Client: The target is the calponin-homology domain of human dystonin: MSAKERLLLWTQQATEGYAGIRCENFTTCWRDGKLFNAIIHKYRPDLIDMNTVAVQSNLANLEHAFYVAEKIGVIRLLDPEDVDVSSPDEKSVITYVSSLYDAFP

The starting minibinder is: MSELKEKALEIVKKHAGENGKKLTEEVADAAIEEAVREISTNRPPEKVVRRLVKYLMIQEYQKRGLEVDVNQ

Here is the predicted structure of the unmutated complex.
């Protein structure tokens, strides 16, 4: 199993049970920011309100996730406008999600 | 975990061993410029590479107990 496949599997496992989330790639599935917030909520439910995430814009969700992640030590590699596009750069998303993986137990 | 992170970390460790006991903006920039130059294929945009390398330099200096004098 490749490193990318292992990271995707981790993401799928971390977000198991979260409504309205599809985790199939490191591009389009991340655009609305819900995956980023769900991962953080899985490990730090005190920091994320998933009810707010469910109704916010893509840019608001992305900014919120990056802001919270930064407070717990995950550097801001991406800006919301890098991800809220029709085809986000796969390598950029993989790099950031790998940093989330490294940040949690 | 990623091929990019592995390549970046190799460069980071080289520079941390060569450039003294203190991470300055100048030292970080040297590692960043090498990474941008050497990681030429199958990589994210230059902005992401630059941010990743600076972060890895900070972490490497902290792991070694060396002084860190940069913003980010």
């Amino acid at each position: 199993m490749s490193a990318k496949e292992r990271l995707l599997l981790w993401t799928q496992q971390a977000t198991e049970g979260y409504a309205g989330i599809r985790c199939e790639n490191f591009t389009t599935c991340w655009r609305d920011g819900k995956l980023f917030n769900a991962i953080i909520h899985k490990y730090r439910p005190d920091l994320i309100d998933m009810n707010t995430v469910a109704v916010q814009s893509n840019l608001a969700n992305l900014e919120h996730a990056f802001y919270v992640a930064e407070k717990i030590g995950v550097i801001r590699l991406l800006d919301p406008e890098d991800v809220d596009v029709s085809s986000p750069d796969e390598k950029s998303v993989i790099t950031y999600v790998s940093s989330l993986y490294d940040a949690f137990p | 975990m990623s091929e990019l992170k592995e390549k970046a970390l190799e460069i980071v460790k080289k520079h941390a061993g060569e450039n003294g006991k203190k991470l300055t903006e100048e030292v970080a920039d040297a590692a960043i410029e090498e990474a941008v130059r050497e990681i030429s294929t199958n990589r994210p945009p230059e902005k992401v590479v630059r941010r990743l390398v600076k972060y890895l330099m900070i972490q490497e200096y902290q792991k070694r107990g060396l002084e860190v004098d940069v913003n980010q």

Consultant: All structures and binding effects discussed here are predicted rather than measured.

Client: What does L52H in the binder's third helix do?

Consultant: It is predicted to be deleterious, so L52 stays. Both side chains rest against target T95, but polar histidine probably suits that threonine's methyl group less well than leucine does.

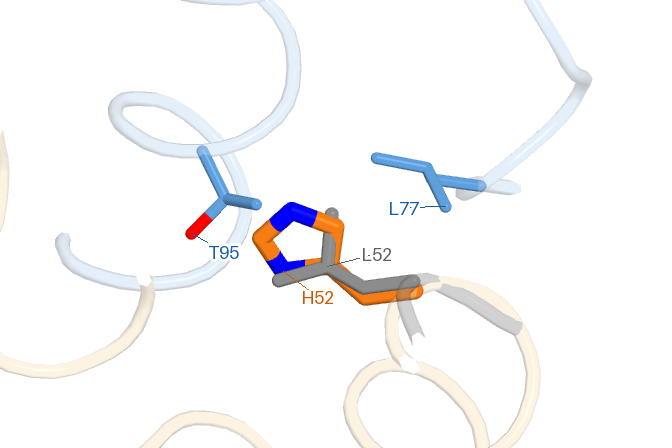
L52H near target L77 and T95, with the old side chain gray, the new one orange and target residues blue. Here and below, any dashes link polar atoms that lie close in one sampled model; the text goes by what most predictions agree on, which may be fewer bonds.

Client: And V48F, a turn earlier?

Consultant: The prediction is deleterious. Valine only grazes target L77, L78 and S92, whereas phenylalanine presses against them and T95. Binder helix 1 gains contacts, but binder P45 loses target D89 and binder K7 nears the like-charged target K91, suggesting that the ring shifts the binder.

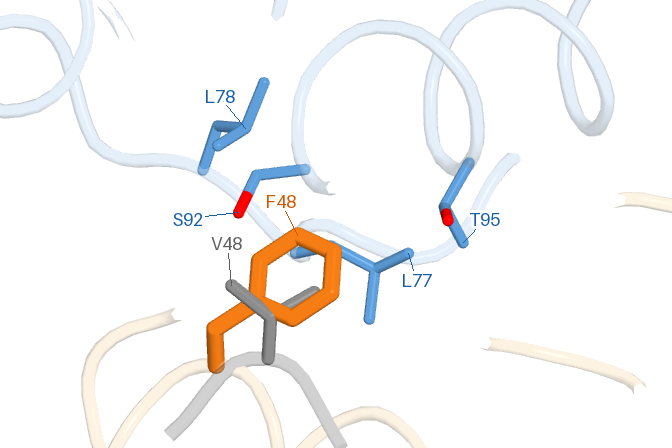
V48F beside target L77, L78, S92 and T95.

Client: What about Y55H, further along helix 3?

Consultant: This variant is predicted to be slightly beneficial and becomes the current lead. Either ring lies against target I75, so the contacts don't explain the gain.

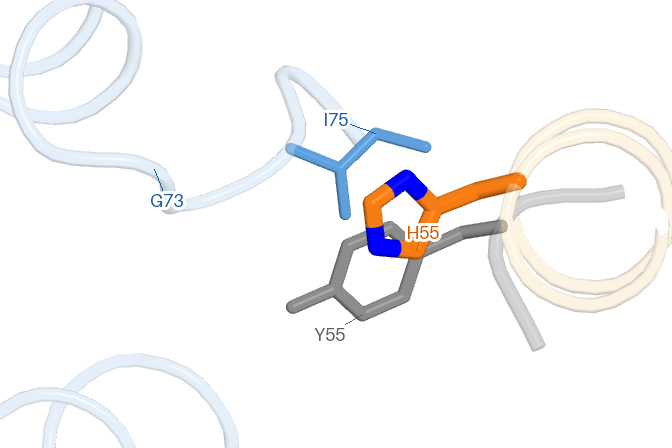
Y55H with target G73 and I75.

Client: How does R51A in that helix fare?

Consultant: It comes out neutral in the prediction, and R51 is kept. Alanine gives up a salt bridge to target D79 and hydrogen bonds to the backbone of target R76 and L77. New contacts may compensate: binder R43 reaches the backbone of target S87, and binder K47 leans against target D82.

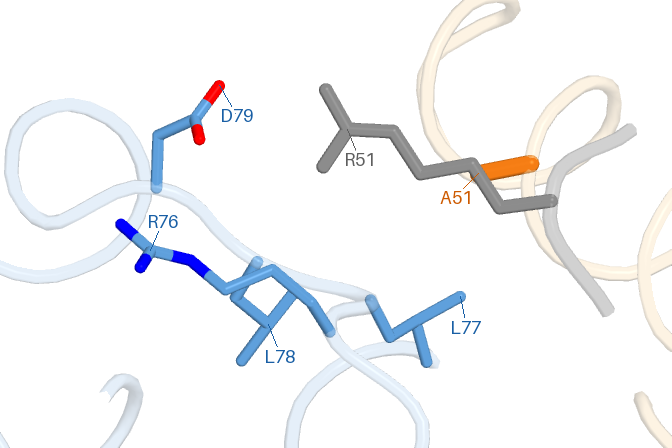
R51A opposite target R76, L77, L78 and D79.

Client: And L4V with K5Q, in helix 1?

Consultant: Together they are predicted to be beneficial, and both join the current lead. Valine loses leucine's contact with target T95. Glutamine trades a salt bridge to target D102 for hydrogen bonds to target S98 and S99, while the backbone of binder S2 also bonds to S98. An amide suits serine hydroxyls, but neither substitution can be credited alone.

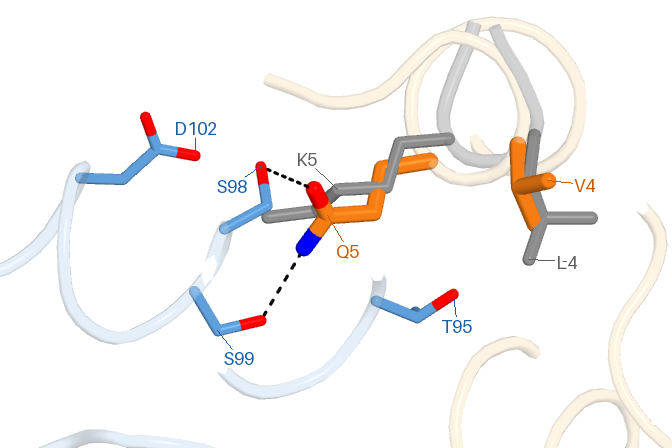
L4V and K5Q with target T95, S98, S99 and D102.

Client: What about P44V in helix 3 with E67P in a loop?

Consultant: The pair is predicted to be deleterious and is dropped. Valine preserves proline's contact with target K91, and position 67 has no lasting target contact either way. Binder S2 changes partners, while binder N42 and V48 lose packing against target K91 and L77, respectively. Either proline change might disturb the backbone.

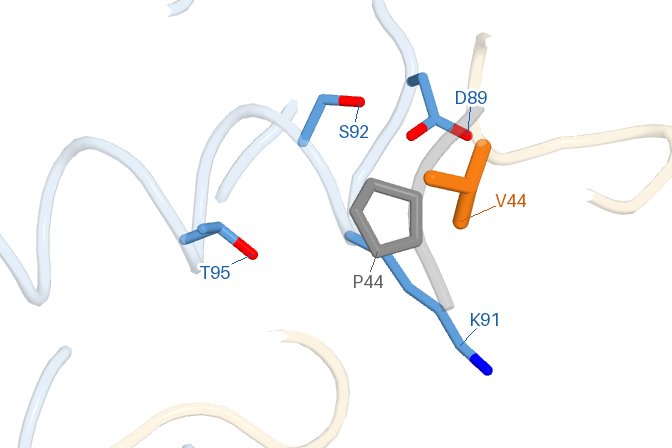
P44V near target D89, K91, S92 and T95.

Client: What does H55Y, restoring tyrosine, do on the current lead?

Consultant: Its predicted effect is neutral, so histidine remains. Tyrosine still meets target I75 and adds a hydrogen bond to the backbone of target G73, without evident benefit. Any preference between these rings looks marginal.

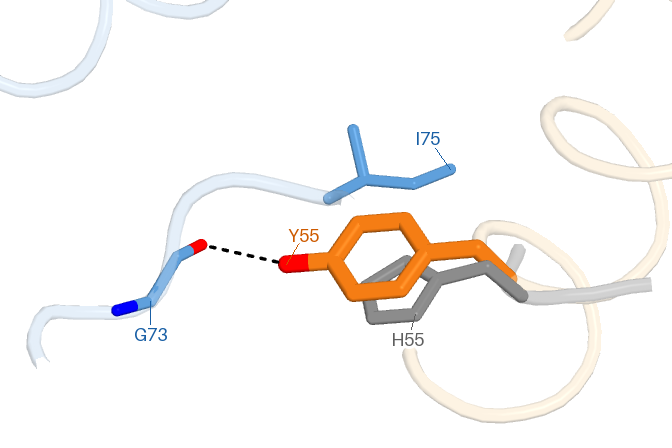
H55Y beside target G73 and I75.

Client: And N42W, in the loop before helix 3?

Consultant: That is predicted to be strongly deleterious. Asparagine both touches and hydrogen-bonds to target K91; tryptophan keeps only the touch, and binder V48 parts from target L77. The loop probably accommodates a small polar group better than a bulky ring.

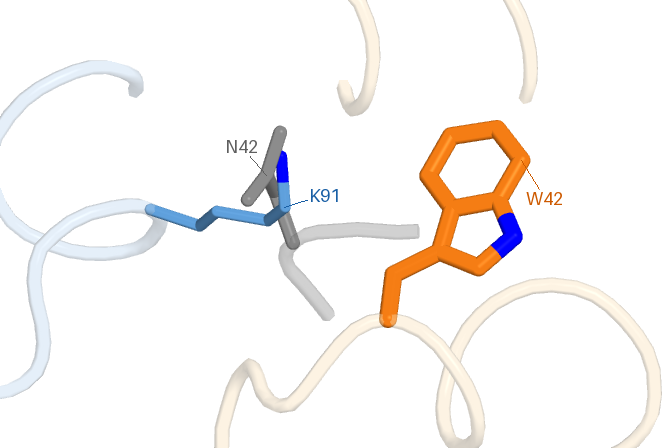
N42W near target K91, with the old binder laid onto the new pose.

Client: How about R51F?

Consultant: A strongly deleterious effect is predicted. Phenylalanine lies against target I75, R76 and L77 but forfeits the salt bridge to target D79 and the hydrogen bond to L77's backbone. Alanine loses those too and is tolerated, so the rigid ring's bulk is the likelier problem.

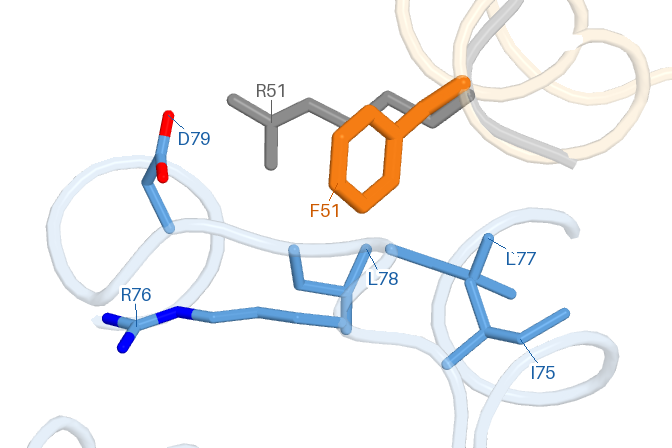
R51F with target I75, R76, L77, L78 and D79.

Client: What happens with K47H in helix 3?

Consultant: It is predicted to be deleterious, so lysine stays. Salt bridges to target D79 and D82 give way to a hydrogen bond with D82. Shorter and mostly uncharged, histidine presumably matches this acidic patch less well.

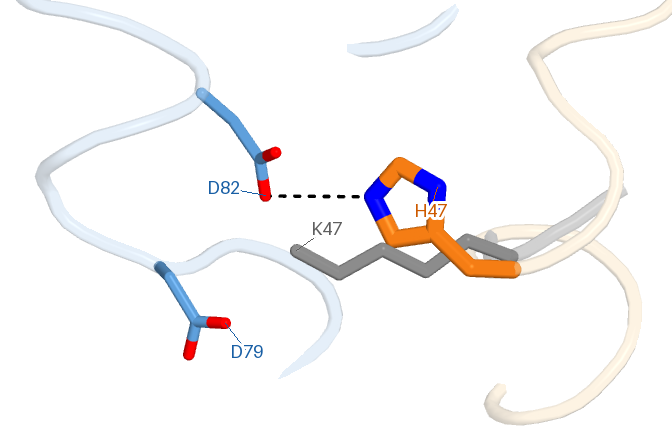
K47H facing target D79 and D82.

Client: And H55M?

Consultant: This substitution is predicted to be neutral and isn't adopted. Methionine maintains the contact with target I75, joined by binder L56 and Q59, while target L77 loses its contact with binder V48 and its hydrogen bond from binder R51. Position 55 apparently doesn't require a ring.

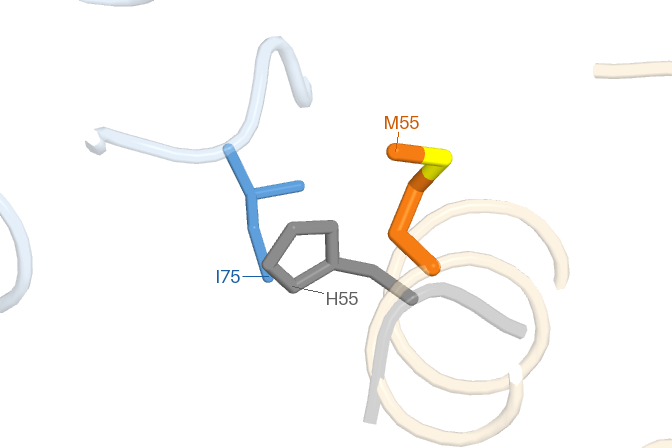
H55M against target I75.

Client: What about R43Y, at the start of helix 3?

Consultant: The variant is predicted to be strongly deleterious. Both residues merely brush target K91, so direct contacts explain little. Binder N42 and V48 lose packing against the target, hinting at an indirect effect.

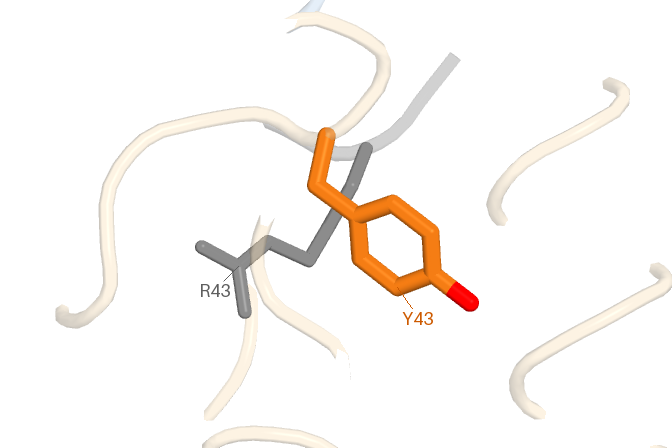
R43Y, with no target residue close enough to draw.

Client: And R43Q at the same position?

Consultant: It too is predicted to be strongly deleterious, though the binder can't be placed reliably, leaving glutamine's contacts unknown. Since arginine hardly reaches target K91, it may matter through its charge or by supporting the binder's own shape.

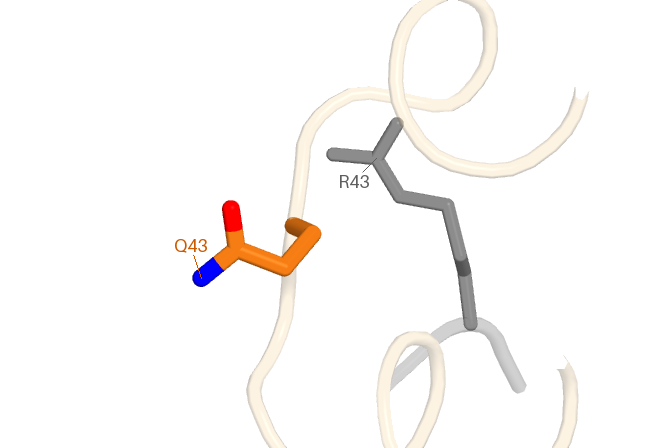
R43Q, with the old binder laid onto the new pose and no target residue near enough to draw.

Client: How does Q5H in helix 1 compare?

Consultant: The prediction is deleterious, and glutamine is retained. Histidine loses the hydrogen bonds to target S98 and S99 and only skims S99. Its ring probably can't reach those hydroxyls as the flexible amide does.

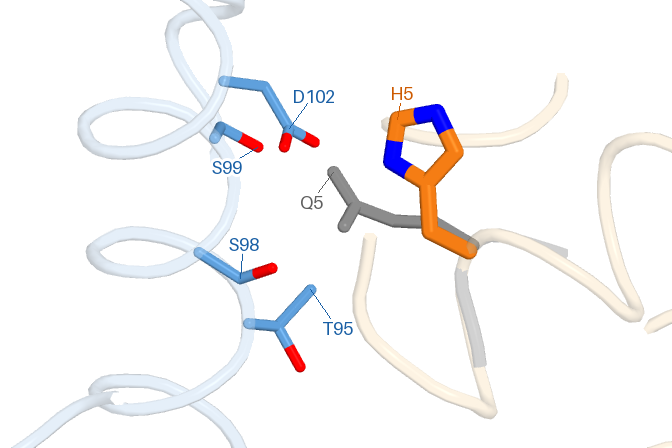
Q5H near target T95, S98, S99 and D102.

Client: And P45L, early in helix 3?

Consultant: This is predicted to be strongly beneficial and enters the current lead. Proline rests against target D89; leucine instead lies along target K91, and its backbone hydrogen-bonds to target S92. Leucine offers a nonpolar surface for lysine's carbon chain and a backbone NH that proline lacks, either of which could help. Binder S2 and Q5 also gain contacts with target T95, and binder V4 with K91, although binder N42 and P44 lose packing against K91 and S2 loses its bond to target S98.

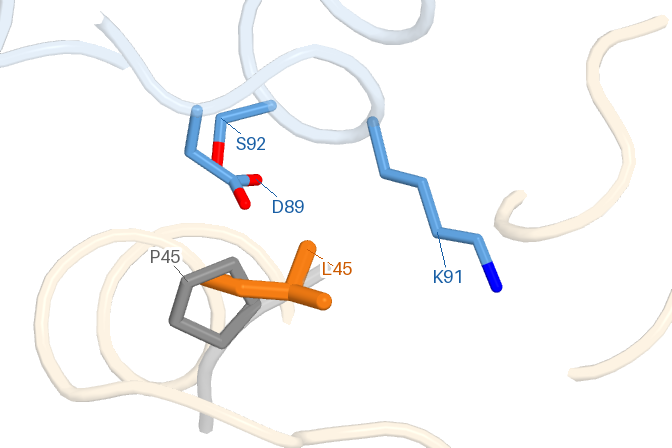
P45L with target D89, K91 and S92.

Client: Which design ranks highest overall?

Consultant: The one carrying L4V, K5Q, P45L and Y55H, which has a confidently modelled interface and is predicted to bind far better than the start: MSEVQEKALEIVKKHAGENGKKLTEEVADAAIEEAVREISTNRPLEKVVRRLVKHLMIQEYQKRGLEVDVNQ

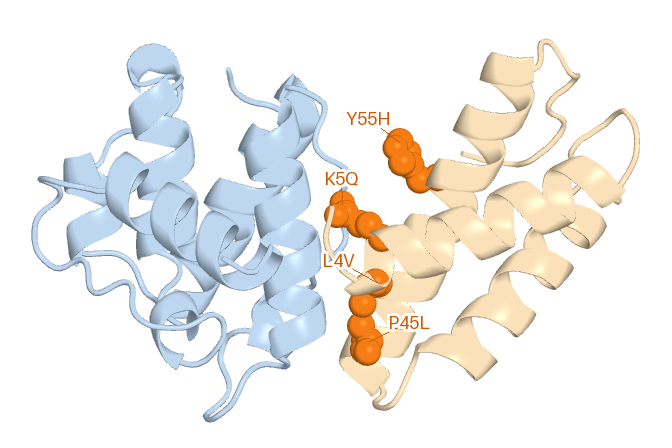
The final complex, with the target pale blue, the binder pale orange and side chains that differ from the start as orange spheres.

Client: What does this target want from a binder?

Consultant: The predictions favor an interface carried mainly by binder helix 3. They prefer leucine at 45 beside target K91 and S92, positively charged lysine at 47 for target D79 and D82, compact valine at 48 against target L77, S92 and T95, and nonpolar leucine at 52. Against target I75, position 55 accepts histidine, tyrosine or methionine.

In binder helix 1, they favor glutamine at 5, whose amide reaches target S98, accompanied by valine at 4. Around the start of helix 3, they favor keeping R43 and the small, polar N42, which hydrogen-bonds to target D89 in the final design.

They disfavor bulky aromatics at binder positions 42, 48 and 51, histidine at 5, 47 and 52, tyrosine or glutamine at 43, and P44V combined with E67P. Fit appears to matter more than added contact: phenylalanine at 48 touches more of the target yet is predicted to be deleterious, while alanine at 51 touches less and is predicted to be neutral.